User: The target is peptidyl-prolyl cis-trans isomerase C from Escherichia coli: AKTAAALHILVKEEKLALDLLEQIKNGADFGKLAKKHSICPSGKRGGDLGEFRQGQMVPAFDKVVFSCPVLEPTGPLHTQFGYHIIKVLYRN

The starting minibinder is: SVREALRELLRAIRRLFRRHPEYSEEEERELERMAEEYVRRGGEEAAREIRMTLMMMFGSEDAREAIRALRRLVEALRRAQ

Backbone model:
């Protein structure tokens, strides 16, 4: 089964997610924004989710992680947890 | 067994919440209910929701023990079919 490693930001409001995504696309440091804004505990580590296997997350998240361009910030993805910004570092 | 695997997961969840006082007892109970319901009804989607909830609330490193316990529970349920 395939695996992926990704950086992640989770926020409650779509407007904030869009603002952060635009900043990242314009060169802002993903990790610093994750530390400042993400409500997920991984934010304290710059959004580092570590490695996970395909099929282990909710379908909407899994679909994005295993289809989006590597190293390009993607989002916002809406789930029951809020709005996600994702940057896949690699896939195996 | 399924009962033993569930017990291990519930213990791991309890230890996690003890280390994270920012979360309420109600949030702990809701996650415990999700695990118990998964055992009652099965379904791969329920397991994925539990795993993602653990990851979103605690991060993959802190939740490692609970995620291992969840994996063992999934395996136990598959064998019991």
């Amino acid at each position: 089964a395939k695996t992926a490693a990704a950086l992640h930001i989770l926020v409650k409001e779509e407007k904030l997610a869009l603002d952060l995504l635009e900043q990242i696309k314009n060169g802002a440091d993903f990790g610093k924004l994750a530390k400042k804004h993400s409500i997920c505990p991984s934010g304290k580590r710059g959004g580092d989710l570590g490695e996970f296997r395909q099929g282990q997350m909710v379908p909407a998240f899994d679909k994005v992680v295993f289809s989006c361009p590597v190293l390009e910030p993607t989002g916002p993805l809406h789930t029951q947890f809020g709005y996600h910004i994702i940057k896949v570092l690699y896939r195996n | 067994s399924v009962r033993e695997a569930l017990r291990e997961l519930l213990r791991a969840i309890r230890r996690l919440f003890r280390r994270h006082p920012e979360y309420s007892e109600e949030e702990e109970r809701e996650l415990e209910r999700m695990a118990e319901e998964y055992v009652r009804r099965g379904g791969e989607e329920a397991a994925r929701e539990i795993r993602m909830t653990l990851m979103m609330m605690f991060g993959s490193e802190d939740a490692r023990e609970a995620i291992r316990a969840l994996r063992r529970l999934v395996e136990a349920l598959r064998r019991a079919q």

How does it sit?

Advisor: It leans on its third helix. Binder Met52 nestles among target Met57, Val58, Phe61 and Phe81, while binder Arg48, Arg51, Met55 and Met56 make contacts alongside. Every structure and binding effect described here is computed rather than measured. Each variant is compared with the parent, the best design so far.

User: What about arginine in place of binder Thr53, which grazes target Phe81?

Advisor: Predicted affinity is about the same, so the parent stays. The variant cannot be placed reliably on the target, leaving no contacts to interpret.

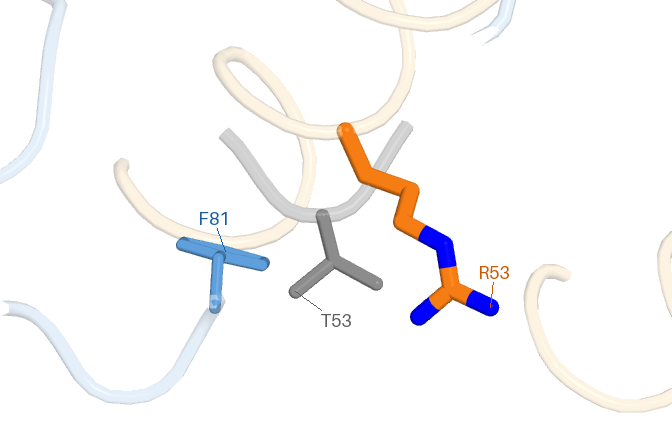
Arginine (orange) in place of binder Thr53 (gray), with target Phe81 (blue). In every panel, a dashed line is a polar contact in that particular model; the text follows the consensus of the predictions, so the two can differ.

User: And valine in place of binder Met55, plus phenylalanine in place of binder Met57? The first methionine rests on target Leu49 and Met57; the second skims target Pro41.

Advisor: The variant ranks better and becomes the parent. Valine keeps both partners, while phenylalanine lies against target Pro41 and hydrogen-bonds through its backbone to target Arg45. Binder Met56's backbone also bonds to target Ser42. Aromatic rings often suit proline, but either swap could be responsible.

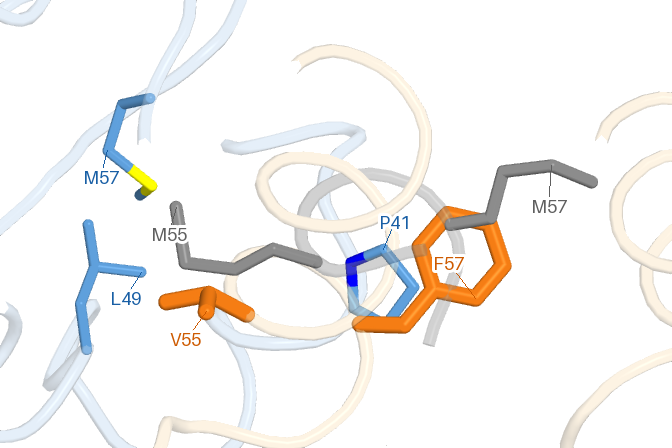
Valine and phenylalanine in place of binder Met55 and Met57, with target Pro41, Leu49 and Met57.

User: Binder Ser60, in a loop, hydrogen-bonds to the backbone of target Leu49 and Glu51. How does tyrosine fare in its place?

Advisor: It is predicted to weaken binding. The bond between backbones survives and the ring meets target Glu51, but serine's side-chain bonds vanish. Tyrosine's hydroxyl probably reaches too far to replace them.

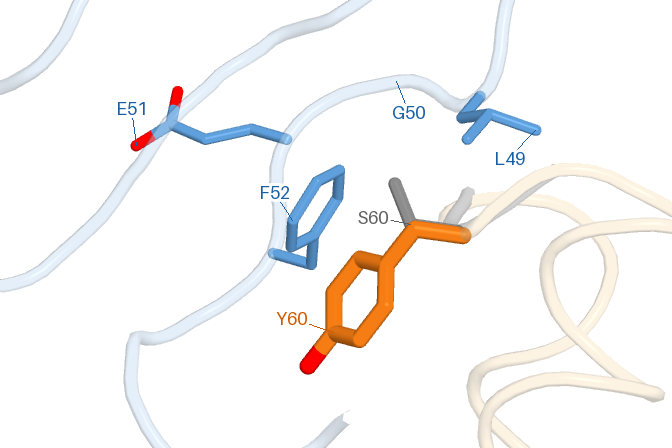
Tyrosine in place of binder Ser60, with target Leu49 through Phe52.

User: What about asparagine in place of binder Glu49, with threonine in place of binder Gly59? The glutamate hydrogen-bonds to target Gln80; the loop glycine brushes target Arg45, Asp48 and Leu49.

Advisor: This variant ranks far worse, and no dependable bound structure emerges. Threonine may crowd the loop, or asparagine may be too short, but their effects cannot be separated.

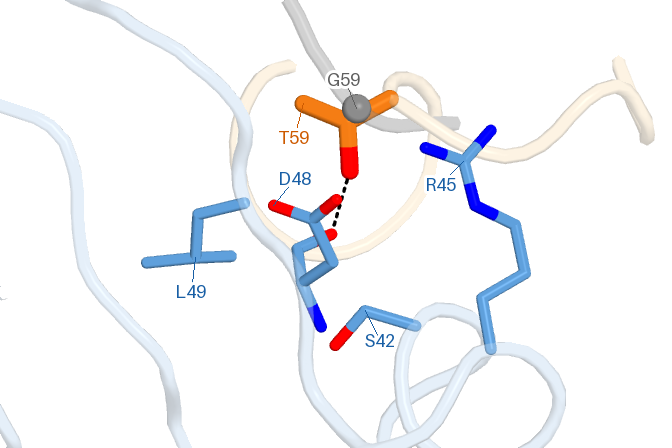
Threonine in place of binder Gly59, with target Ser42, Arg45, Asp48 and Leu49.

User: And asparagine in place of binder Arg51, which touches target Gln56 and hydrogen-bonds to its backbone?

Advisor: Predicted affinity rises sharply, and the swap is kept. Asparagine makes the same contacts, while binder Arg48 gains contact with target Gly55 and a bond to target Met57's backbone. A shorter side chain may do the job with less flexibility to lose, or leave its neighbour room.

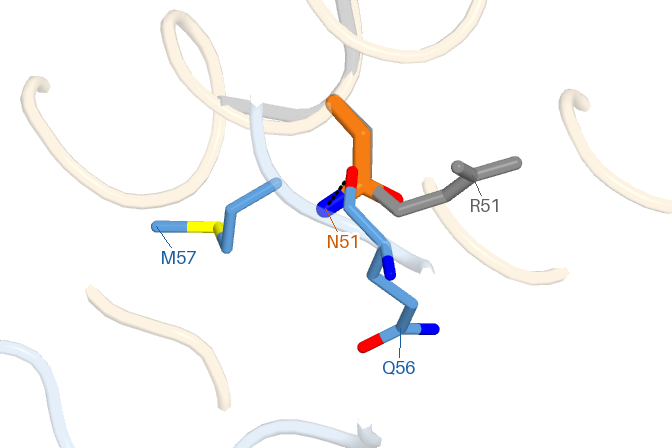
Asparagine in place of binder Arg51, with target Gln56 and Met57.

User: How about arginine in place of binder Ser60, the serine bonded to target Leu49 and Glu51?

Advisor: That is expected to reduce affinity greatly. Arginine bonds to target Glu51's backbone but loses target Leu49, and binder Arg48 loses its hydrogen bonds too. As with tyrosine, bulk seems unsuited to a spot so near the target's strand.

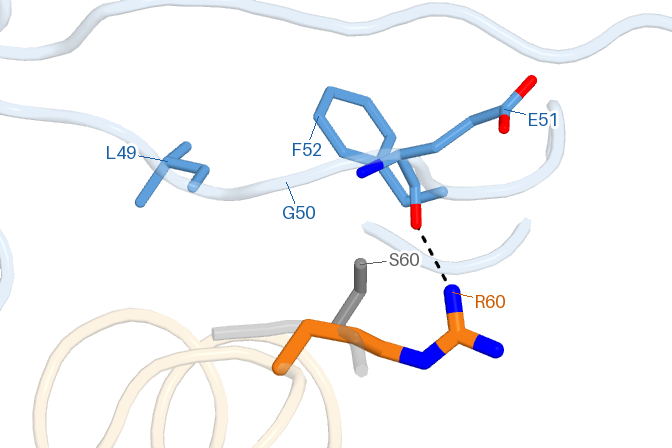
Arginine in place of binder Ser60, with target Leu49 through Phe52.

User: Binder Arg48 stretches along target Gly55 through Pro59, hydrogen-bonding to the backbone. What does isoleucine do in its place?

Advisor: Predicted affinity falls steeply. Isoleucine reaches only target Met57 and Val58, and binder Ser60 lets go of target Leu49. Arginine's length and hydrogen-bonding tip probably both matter.

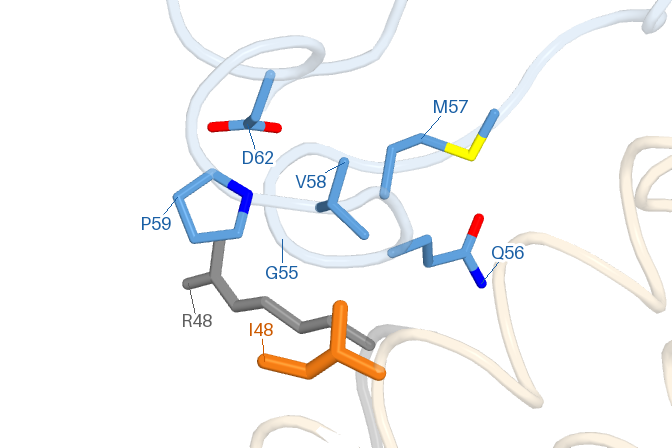
Isoleucine in place of binder Arg48, with target Gly55 through Pro59 and Asp62.

User: And isoleucine in place of binder Tyr23, a loop residue resting on target Pro41?

Advisor: It is predicted to strengthen binding and joins the parent. Isoleucine still meets the proline, and the backbones of binder Met56 and Phe57 gain bonds to target Ser42, though binder Arg48 sheds some contacts. The smaller side chain may let the helix end settle closer.

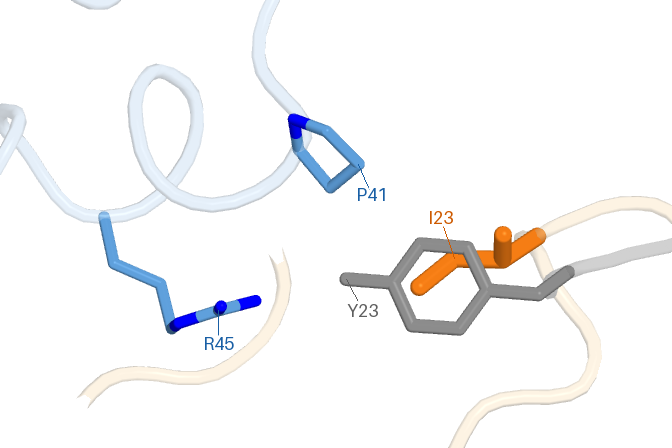
Isoleucine in place of binder Tyr23, with target Pro41 and Arg45.

User: What about methionine back in place of binder Val55, which touches target Leu49 and Met57?

Advisor: The variant ranks about level, so valine stays. Methionine shifts to target Phe52, Gln56 and Met57, suggesting room for either nonpolar shape.

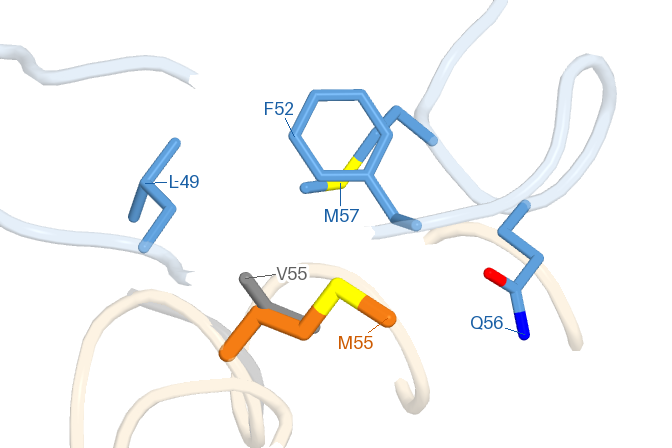
Methionine in place of binder Val55, with target Leu49, Phe52, Gln56 and Met57.

User: And glutamine in place of binder Glu45, with isoleucine in place of binder Phe57? The glutamate, on the third helix, skirts target Val58, Pro59 and Gln80; the phenylalanine engages target Pro41, Ser42 and Arg45.

Advisor: Together they are predicted to be very harmful. Glutamine meets target Pro59, while isoleucine moves to target Cys40 and Phe81, abandoning phenylalanine's backbone bonds. Branching near the backbone may unseat the helix, though neither swap is tested alone.

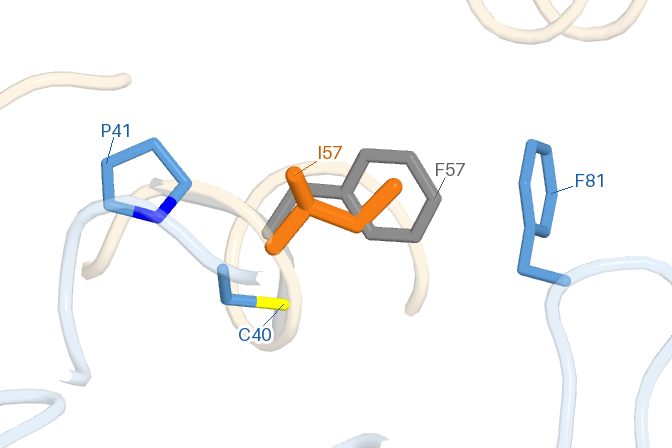
Isoleucine in place of binder Phe57, the old binder overlaid on the new pose, with target Cys40, Pro41 and Phe81.

User: How does glutamine fare in place of binder Glu49, which hydrogen-bonds to target Gln80?

Advisor: Predicted affinity hardly moves, and the parent stands. Glutamine keeps the bond, so the negative charge appears dispensable.

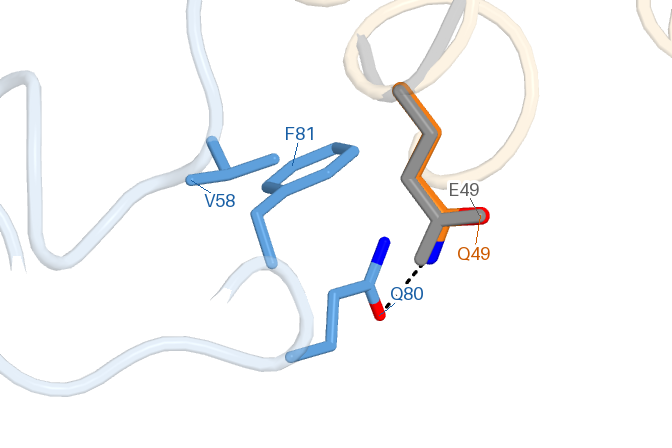
Glutamine in place of binder Glu49, with target Val58, Gln80 and Phe81.

User: And tryptophan in place of binder Glu45, which scarcely reaches target Val58, Pro59 and Gln80?

Advisor: It is predicted to be harmless, but brings no gain and is dropped. The ring lies on target Pro59, perhaps too near the interface's edge to matter.

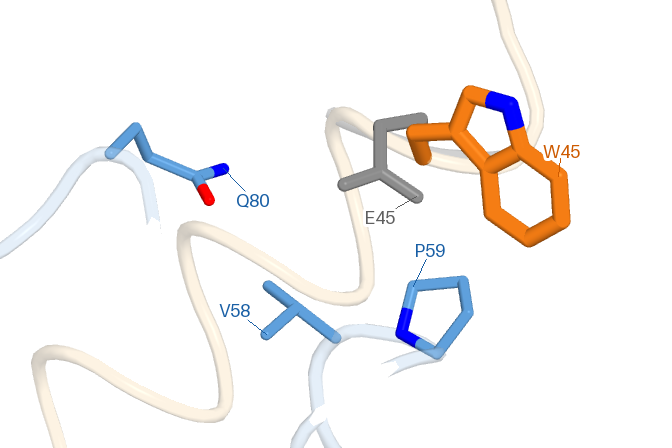
Tryptophan in place of binder Glu45, with target Val58, Pro59 and Gln80.

User: What about threonine in place of binder Asn51, which bonds to target Gln56's backbone?

Advisor: The two rank about equally, and asparagine remains. Threonine touches that glutamine without the hydrogen bond, so compactness may count for more than the bond does.

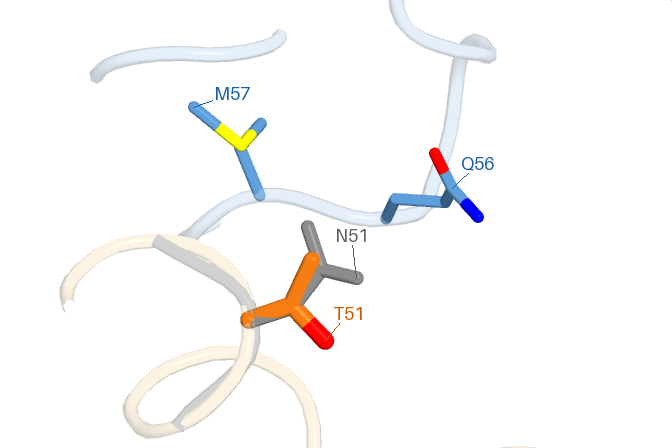
Threonine in place of binder Asn51, with target Gln56 and Met57.

User: And methionine back in place of binder Phe57, which covers target Pro41 and bonds to target Ser42 and Arg45?

Advisor: Predicted binding is essentially unchanged, so phenylalanine stays. Methionine preserves all those contacts, implying that this parent needs no aromatic ring here.

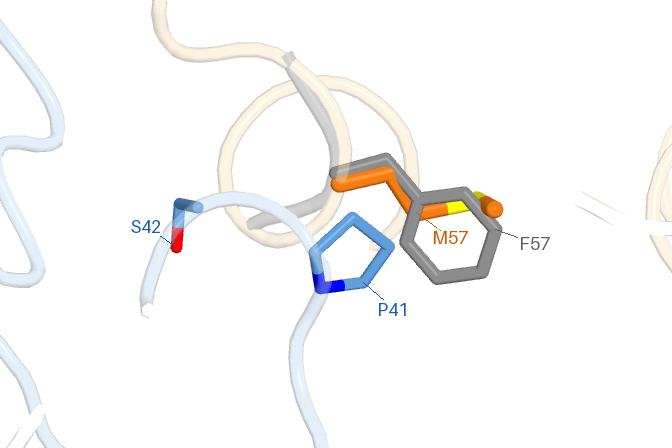
Methionine in place of binder Phe57, with target Pro41 and Ser42.

User: Binder Met56 tucks against target His8, Cys40 and Phe81, its backbone bonded to target Ser42. What happens with asparagine in its place?

Advisor: The swap is expected to reduce affinity severely, and the variant's placement is uncertain. A short, polar amide probably cannot fill this largely nonpolar pocket.

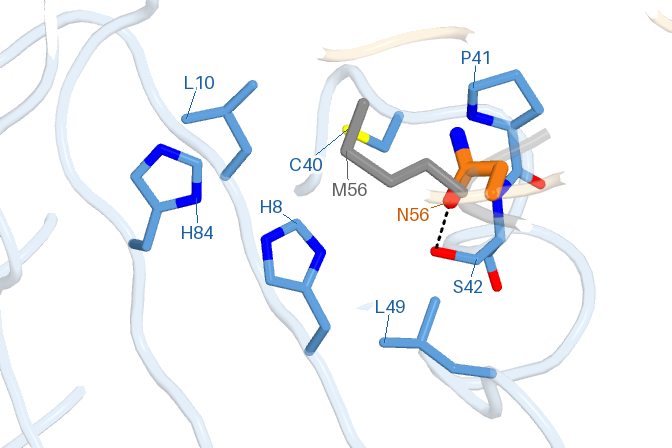
Asparagine in place of binder Met56, with target residues including His8, Leu10, Cys40 and Ser42.

User: And leucine in place of binder Ile23, which sits against target Pro41?

Advisor: It ranks much like the parent and is not adopted. Leucine touches the same proline, so either branching pattern seems acceptable.

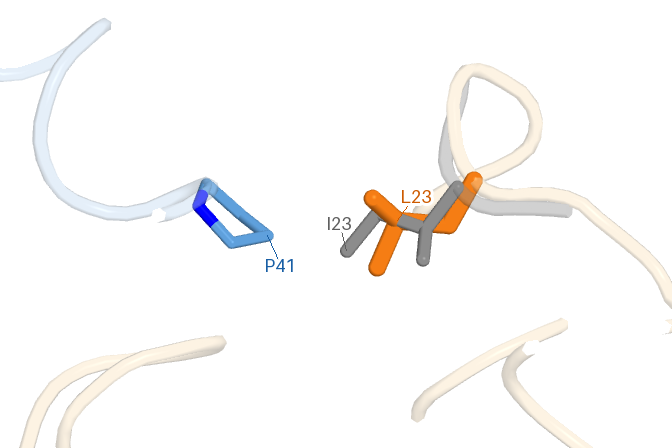
Leucine in place of binder Ile23, with target Pro41.

User: Which design comes out best?

Advisor: The one carrying Ile23, Asn51, Val55 and Phe57, which ranks far better than the start and has a confidently predicted interface: SVREALRELLRAIRRLFRRHPEISEEEERELERMAEEYVRRGGEEAAREINMTLVMFFGSEDAREAIRALRRLVEALRRAQ

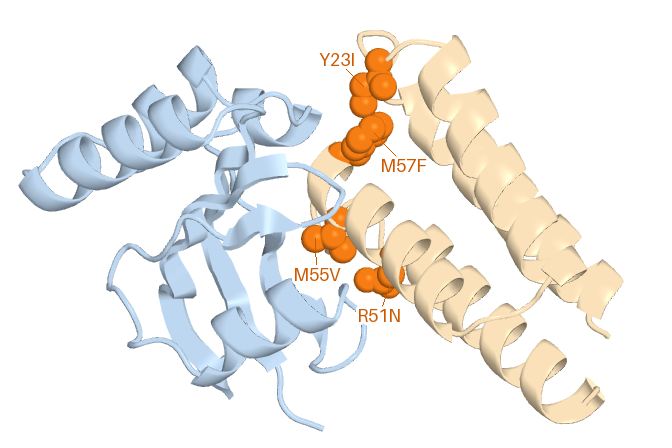
The final complex, with the target pale blue, the binder pale orange and the changed side chains as orange spheres.

User: What does this target want from a binder?

Advisor: The predictions favor a helix with a nonpolar centre flanked by hydrogen bonds to the target's backbone. Binder Met56 supplies that centre beside Met52, whose role is inferred from contacts alone. On either side, they favor long, hydrogen-bonding Arg48 and small Ser60 in the binder.

Other binder positions allow a choice: compact asparagine or threonine at 51, isoleucine or leucine at 23, valine or methionine at 55, phenylalanine or methionine at 57, and glutamate or glutamine at 49.

The predictions discourage bulk at binder position 60, a short nonpolar residue at 48 and a short polar one at 56. Asparagine at 49 with threonine at 59, and glutamine at 45 with isoleucine at 57, are also disfavored, though only as pairs.